# A nanobody against a Geminocystaceae DNA polymerase beta domain

The site posed a problem of mixed chemistry: exposed hydrophobic side chains on helices lay beside a short strand and several charged groups. A binder had to cover the nonpolar surface without stranding those charges away from water. The target was a DNA polymerase beta domain protein region from Geminocystaceae, and the binder was a nanobody (VHH).

Target sequence: MSLINIDKIPQDKLEKICQKWLVKELALFGSILTNKFNENSDIDVLVTFDDSAMWSLFDIVRLKNELKNLFKQEVDLVEKSALSNPFIRYEIINNPQIIYESN

Starting nanobody: EVQVVESGGGLVQPGGSLRLSCAASGFSLSFSYVDVGWYRQAPGNQHERVAIIKSSGATYYPDSVKGRFTISRDNAKNTGYLQMNSLKSEDTAVYYCATAFFDSYGKLFAYWGQGTQVTVSS

In silico complex, binder last:
């Protein structure tokens, strides 16, 4: 049973964060989409930025912390463009649930 | 464990120069995949970002220091640098080196050093 209800995410706050950070798409994946998710689980988030965004990893850490404050739970943020790094081991991300999309 | 240690701070007259060093260690991936940043904090103020160098080599500076500060890195020595020229009294602050990186599982971390004092006074 998921403790976070996707319908209860404050959409106006989520939209403001995503607009601030030039987010094109934000999606949930991993255990949050299953009945095994609990209040001690990390929330796995996949982010895609607008092509104009020139964020450093320090900026992406700030976004992660803003999402942590919004969700009231630890966030593991994965940038979609970083999935091509051959030295980082990623779990296969299948069927993520989109929670924000620009336009 | 990741360690970040700054050095090179001190007292300097206005118009002078200082070079700060940032010795970093303990990363699970090569330092060449680490972004390095310099931040500063004067008493009563929040942290201000003064320079970023990305793993790609790309750099960023706010207008307050652009043209006076230069960030660089030596990946073979796991070291970042901040060259500060034409120093002004308003540059007086504690300067912190920060590193940001993905670990081998793709999780994003940032670490700060303990800071080094820079004082610009006549």
């Amino acid at each position: 049973m998921s403790l976070i209800n996707i319908d209860k995410i404050p959409q106006d706050k989520l939209e403001k964060i995503c607009q601030k950070w030039l987010v094109k798409e934000l999606a949930l994946f991993g255990s949050i989409l299953t009945n095994k998710f609990n209040e001690n689980s990390d929330i796995d988030v996949l982010v895609t930025f607008d092509d104009s965004a020139m964020w450093s990893l320090f900026d992406i850490v700030r976004l992660k912390n803003e999402l942590k404050n919004l969700f009231k739970q630890e966030v593991d943020l994965v940038e979609k463009s970083a999935l091509s790094n051959p030295f980082i081991r990623y779990e296969i991300i299948n069927n993520p649930q989109i929670i924000y999309e620009s336009n | 464990e990741v360690q970040v240690v700054e050095s090179g701070g001190g007292l300097v007259q206005p118009g002078g120069s200082l070079r700060l060093s940032c010795a970093a260690s303990g990363f699970s991936l090569s330092f060449s995949y680490v972004d390095v940043g310099w931040y500063r904090q004067a008493p009563g103020n929040q942290h201000e970002r003064v320079a970023i160098i990305k793993s790609s080599g790309a750099t960023y500076y706010p207008d307050s220091v652009k043209g006076r500060f230069t960030i660089s890195r030596d990946n073979a020595k796991n070291t970042g640098y901040l060259q500060m020229n034409s120093l002004k009294s308003e540059d007086t602050a504690v300067y912190y080196c920060a590193t940001a990186f993905f670990d081998s599982y793709g999780k994003l971390f940032a670490y700060w050093g303990q800071g080094t004092q820079v004082t610009v006074s006549s």

All structures and outcomes described here were computed predictions, with none measured in an experiment. Numbering runs sequentially along each chain and follows no antibody scheme. Each candidate was compared with the parent sequence, the best design up to that point, and only improvements were carried forward.

## CDR1 and CDR2

Logged Y33G. Predicted affinity for the target: maintained. In CDR1, Tyr33 had rested against target Phe87, whereas glycine made no lasting contact. Losing a whole aromatic ring at no clear cost suggested that this contact contributed little. The starting design remained the parent sequence.

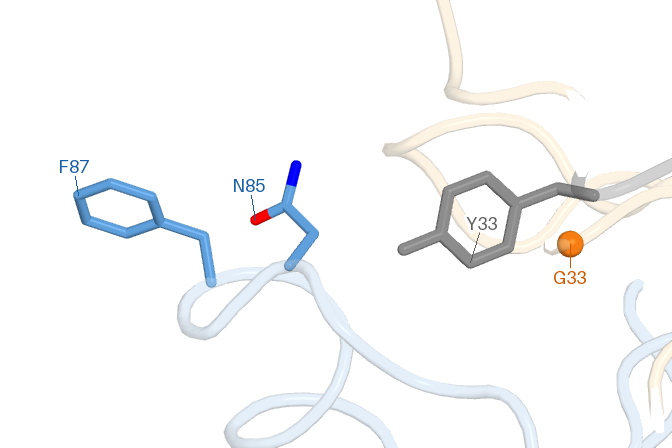
Y33G near target Asn85 and Phe87, with the old side chain in gray, the new one in orange and target residues in blue. Here and below, any dashes link polar atoms that lie close in one sampled model; the text counts only contacts that most of the models share.

The predicted affinity of the K54Q candidate, set against the parent sequence, came out ahead. Lys54 in CDR2 had packed against target Ser56, which glutamine only grazed, and binder Asp35 lost its hydrogen bond to the backbone of target Leu57. These contacts did not explain the gain, although a neutral amide may have been cheaper than a charge to hold at the interface. K54Q was carried forward.

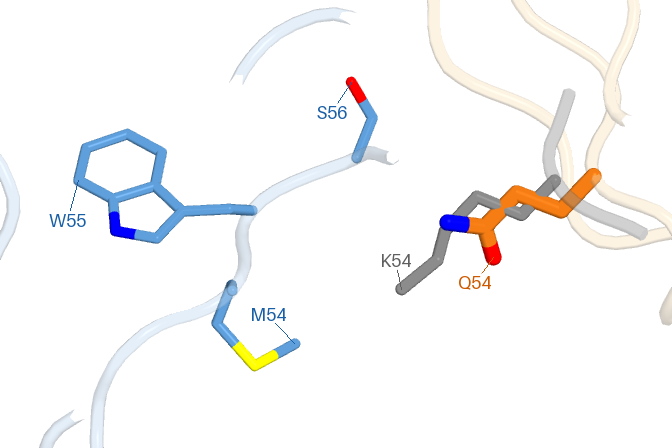
K54Q beside target Met54, Trp55 and Ser56.

## Around target Leu57, Phe58 and Val61

Evaluated D35V. This candidate was predicted to bind far more weakly than the parent sequence. Asp35 in CDR1 had lain against target Leu57 and Phe58; with valine, the nanobody could not be placed reliably. Although those neighbors were hydrophobic, the position appeared to need something in the shape or polarity of aspartate.

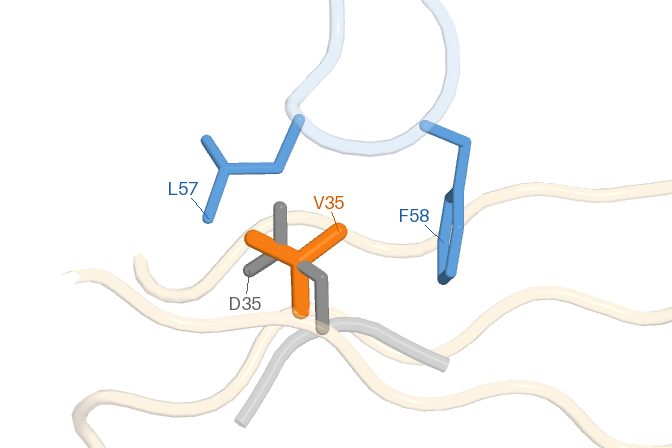
D35V with target Leu57 and Phe58.

Logged L108M. Predicted affinity: sharply worsened. Leu108 in CDR3 had nestled among target Leu57, Ile60 and Val61 while its backbone hydrogen-bonded to that of target Leu77. Methionine gave no dependable binding arrangement. It is also nonpolar, so the loss may have reflected its longer, more flexible, unbranched shape.

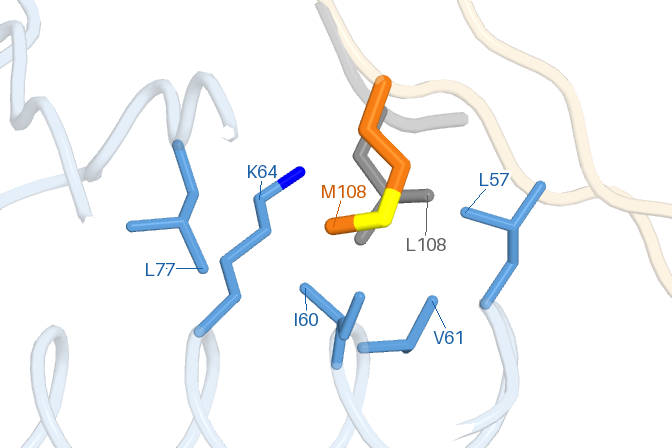
L108M among target Leu57, Ile60, Val61, Lys64 and Leu77.

The computed affinity of the candidate carrying A98D and A100L fell far behind that of the parent sequence. Both CDR3 alanines had contacted target Phe58, and Ala100 also met target Leu57. No convincing complex emerged afterward. A carboxylate against an aromatic ring or crowding by leucine could have been responsible, but the pair did not separate these effects.

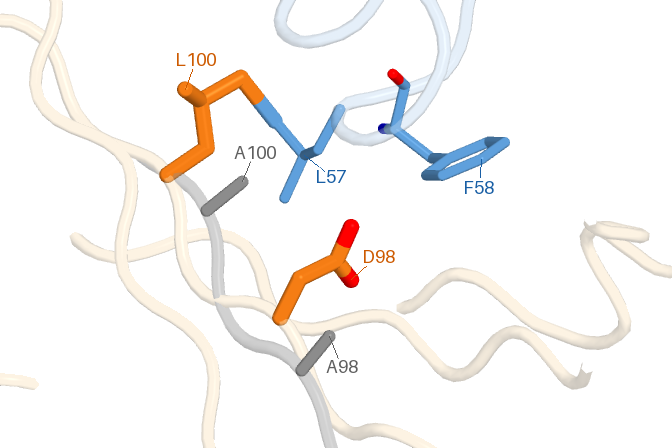
A98D and A100L beside target Leu57 and Phe58.

Evaluated L108G. Binding was predicted to be much weaker than for the parent sequence. Glycine removed the side chain that had covered target Leu57, Ile60 and Val61, and the placement of the nanobody became uncertain. Added flexibility may also have loosened the backbone pairing with target Leu77.

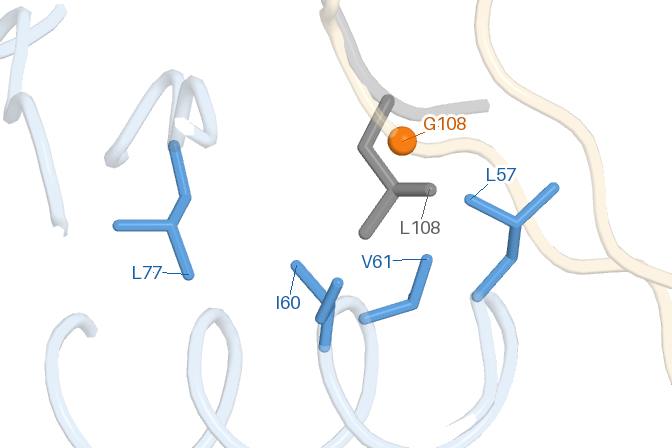
L108G with target Leu57, Ile60, Val61 and Leu77.

Logged V36I. Modelled affinity: essentially unchanged. Valine and isoleucine at this CDR1 position each only brushed target Phe58. The extra methylene apparently found no useful surface to cover, and the parent sequence kept Val36.

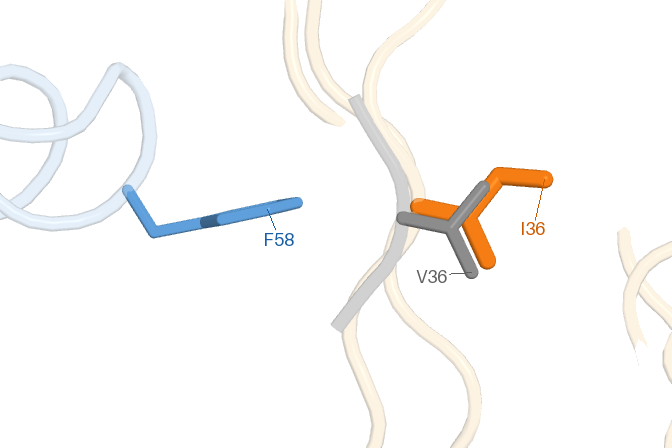
V36I near target Phe58.

The predicted affinity of the F101Y candidate came out even with the parent sequence. This CDR3 ring made only glancing contact with target Leu57, with or without the hydroxyl. The new polar group gained no partner on the target, which plausibly explained the tie. Phe101 stayed.

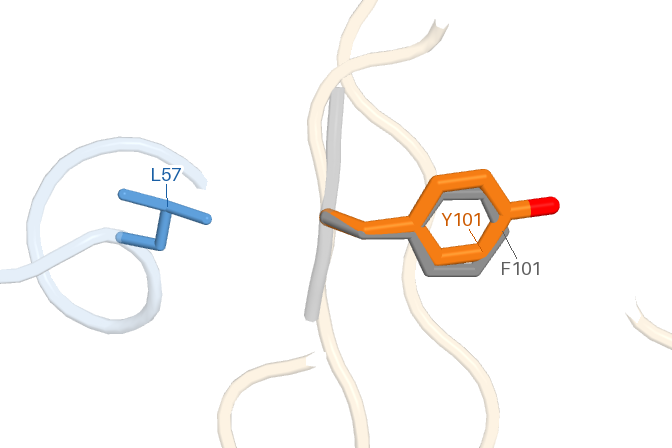
F101Y near target Leu57.

## CDR3 near target Asn85 and Ile88

Evaluated S104R together with Y105S. This candidate was expected to bind about as strongly as the parent sequence. Binder Ser104 had skimmed target Asn85, while arginine found no steady partner. Binder Tyr105 had packed against target Ile88, while serine only brushed target Val78, Leu83 and Ile88. The backbone of binder Leu108 also gained a hydrogen bond to target Lys64. The changes may have been minor or may have offset one another; neither substitution was kept.

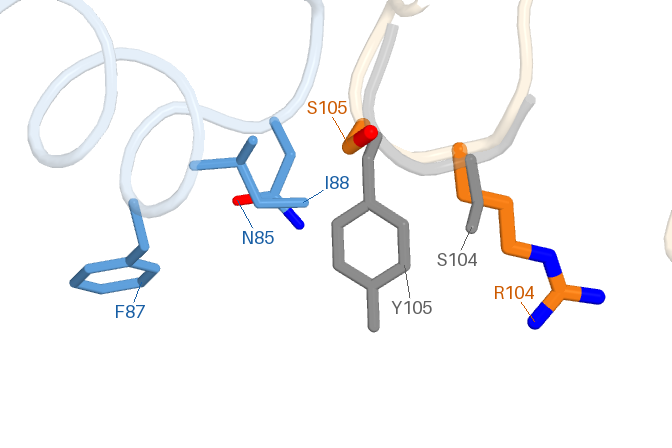
S104R and Y105S near target Asn85, Phe87 and Ile88.

## The hydrophobic helix and the adjoining strand

Logged D35G with A98W. Predicted affinity: greatly worsened. Binder Asp35 had met target Leu57 and Phe58, and binder Ala98 had met the same phenylalanine. The candidate had no trustworthy bound geometry. Tryptophan may have been too large, or glycine may have removed needed support, and neither could be blamed alone.

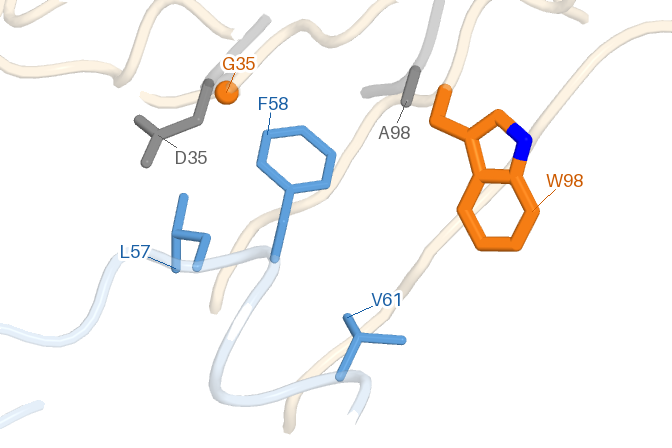
D35G and A98W with target Leu57, Phe58 and Val61.

The modelled affinity of the L108E candidate, set against the parent sequence, came out far behind. Glutamate put a negative charge where leucine had faced target Leu57, Ile60 and Val61, and no reliable complex resulted. Stripping water from a carboxylate is costly, and these hydrocarbon neighbors probably offered nothing in return.

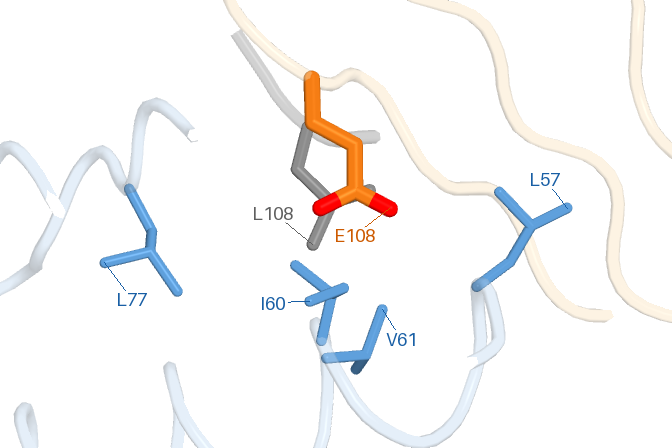
L108E among target Leu57, Ile60, Val61 and Leu77.

Evaluated L108F. This candidate was predicted to bind more weakly than the parent sequence. Phenylalanine preserved the packing against target Leu57, Ile60 and Val61 and the backbone bond to target Leu77. It added packing against target Lys64 and Leu77, and binder Tyr39 reached target Phe58. The wider contact did not explain the loss, though the rigid ring may have fitted less comfortably than leucine. The penalty was milder than for the earlier replacements here, but Leu108 stayed.

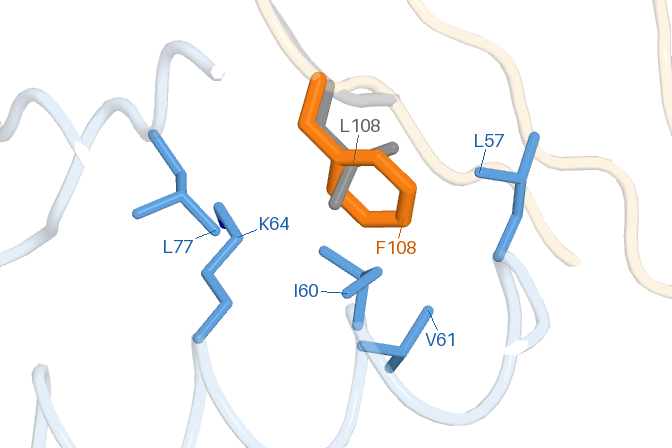
L108F among target Leu57, Ile60, Val61, Lys64 and Leu77.

Logged F102Y. Predicted affinity for the target: improved. The CDR3 ring kept its packing against target Leu57, Glu79 and Ala82 and gained a hydrogen bond to Glu79. Framework Arg49 of the binder also gained a hydrogen bond to target Ser56. Unlike the same substitution at position 101, this one placed a hydroxyl beside a carboxylate able to accept its hydrogen bond, a likely source of the benefit. F102Y joined K54Q in the parent sequence.

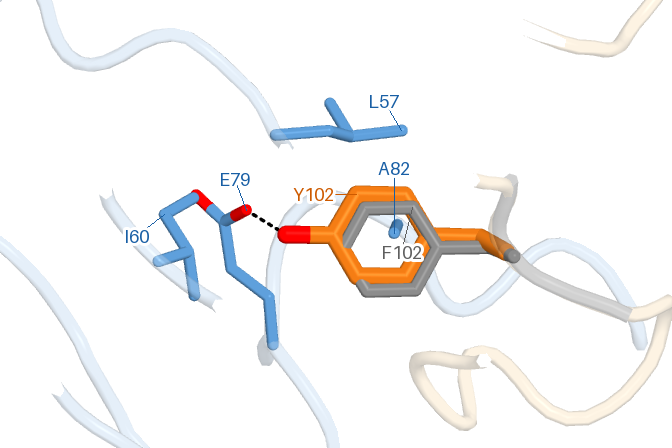
F102Y with target Leu57, Ile60, Glu79 and Ala82.

The computed affinity of L108G, now made in the updated parent sequence, came out far behind. Leucine had still bridged target Leu57, Ile60 and Val61 and paired with the backbone of target Leu77, and glycine again left the binding mode unresolved. The new hydrogen bond from binder Tyr102 evidently could not make up for that loss.

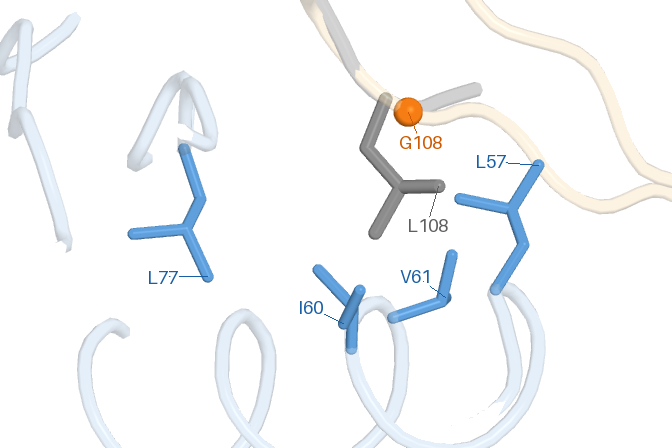
L108G beside target Leu57, Ile60, Val61 and Leu77.

Evaluated A100F. Predicted binding was far weaker than for the parent sequence. The methyl group of binder Ala100 had sat against target Leu57 and Phe58, and with phenylalanine no credible docked arrangement remained. This single substitution showed that position 100 was sensitive by itself, most likely because it had little room to spare.

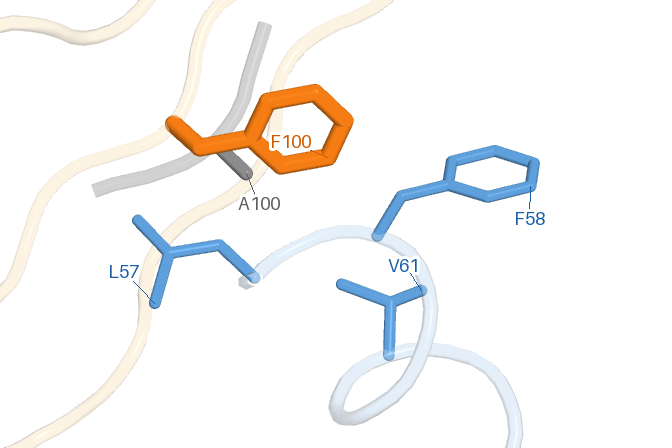
A100F with target Leu57, Phe58 and Val61.

## CDR2 and CDR3 across the site

Logged S104N. Computed affinity: maintained. Binder Ser104 had lightly touched target Asn85, and asparagine lightly touched target Ser84 and Asn85. The amide formed no new hydrogen bond to the target, consistent with a side chain that mattered little. Serine was retained.

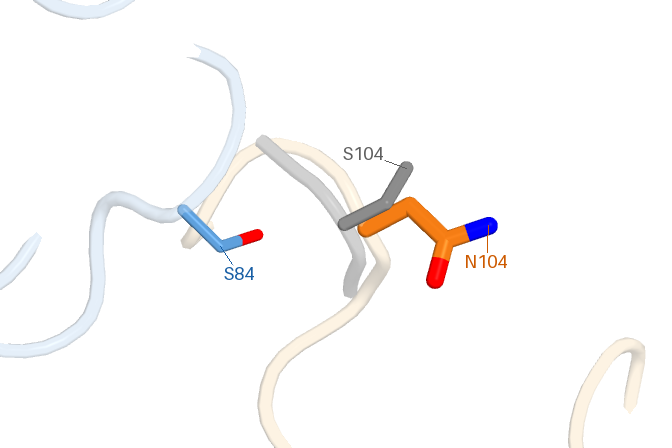
S104N near target Ser84.

The predicted affinity of the candidate combining I52M and A110D came out ahead of the parent sequence. In CDR2, Met52 kept the contact that isoleucine had made with target Phe58 and extended to target Ser56. In CDR3, Asp110 kept alanine's contact with target Val61 and added a salt bridge to target Lys64. Elsewhere, binder Lys107 gained packing against target Val78, while binder Arg49 lost its salt bridge to target Asp59. The longer reach, the new charge pair or both may have outweighed that loss. The substitutions were carried forward together, with their separate contributions unknown.

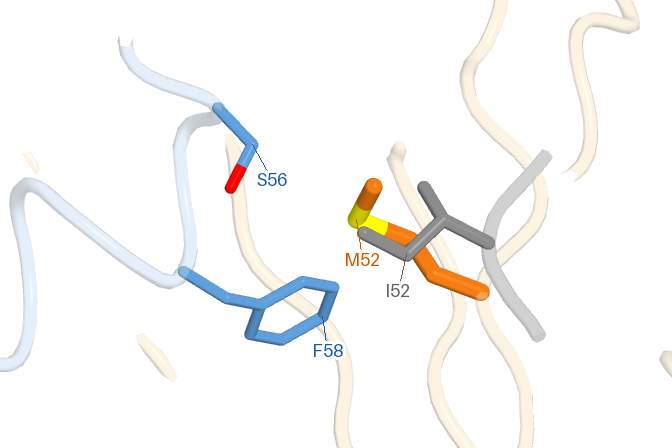
I52M beside target Ser56 and Phe58.

Evaluated D103N. This candidate was predicted to bind about as strongly as the parent sequence. Aspartate and asparagine at this CDR3 position both made only faint contact with target Ala82. The negative charge therefore seemed to do little for the interface, and Asp103 was left in place.

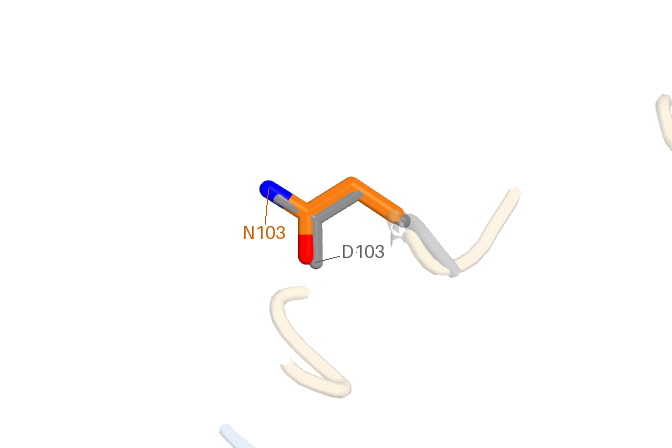
D103N, with no target residue close enough to be drawn.

Logged A100I with S104Q. Predicted affinity: greatly worsened. Binder Ile100 kept alanine's contacts with target Leu57 and Phe58 and added target Val61, while binder Tyr39 gained contact with Phe58. In this parent sequence, Ser104 had formed backbone hydrogen bonds with target Ser84; glutamine lost them and only grazed target Ser84 and Asn85. Crowding at position 100 would fit the earlier results, but the lost bonds could also have mattered. Neither substitution was kept.

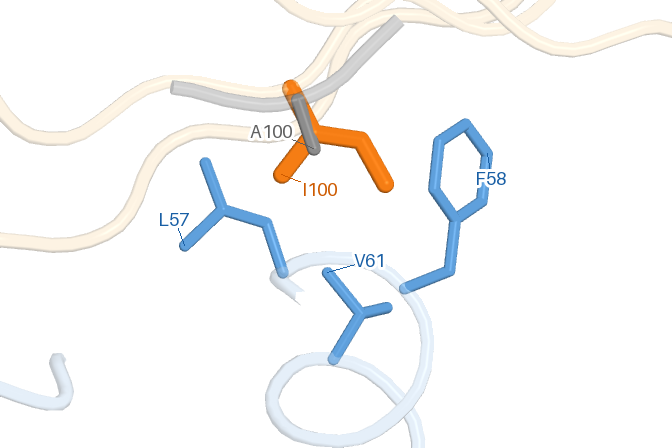
A100I with target Leu57, Phe58 and Val61.

## The interface as a whole

The best design carried I52M, K54Q, F102Y and A110D. It was predicted to bind far better than the starting nanobody, and its interface was modelled with confidence.

Final nanobody: EVQVVESGGGLVQPGGSLRLSCAASGFSLSFSYVDVGWYRQAPGNQHERVAMIQSSGATYYPDSVKGRFTISRDNAKNTGYLQMNSLKSEDTAVYYCATAFYDSYGKLFDYWGQGTQVTVSS

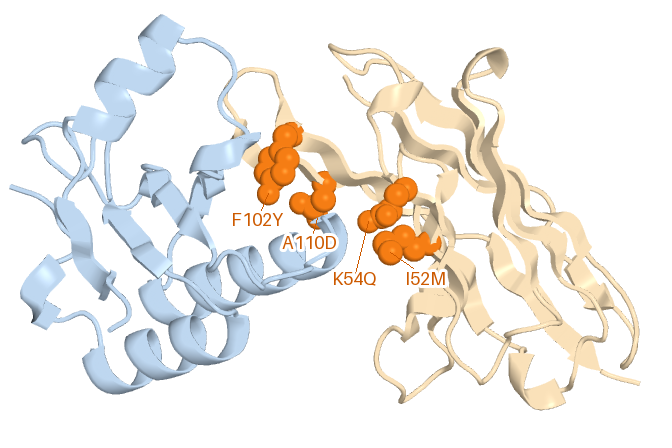
The final complex, with the target in pale blue, the binder in pale orange and the side chains that differ from the start as orange spheres.

The predictions favored a close fit over target Leu57, Phe58, Ile60 and Val61. On the binder, that meant the branched aliphatic side chain of Leu108, aspartate at position 35 and a small alanine at position 100. Alanine also looked the prudent choice at 98, although it was never changed alone. Backbone hydrogen bonds aligned CDR3 with the target, joining binder Leu108, Gly106 and Ser104 to target Leu77, Glu79 and Ser84, respectively.

Around that core, the favored design matched nearby charges: binder Tyr102 offered a hydroxyl to target Glu79, binder Lys107 paired with target Asp76, and binder Asp110 paired with target Lys64. Asp110 was favored only as tested, alongside the flexible, nonpolar Met52. Neutral glutamine was preferred to lysine at binder position 54, while the substitutions tried at 33, 36, 101 and 103 to 105 brought no gain.

The predictions argued against adding bulk at binder position 100, replacing Asp35 with valine, and exchanging Leu108 for glycine, glutamate or even methionine or phenylalanine. They favored preserving the shape of the hydrophobic core and placing polar groups where the target had a partner within reach.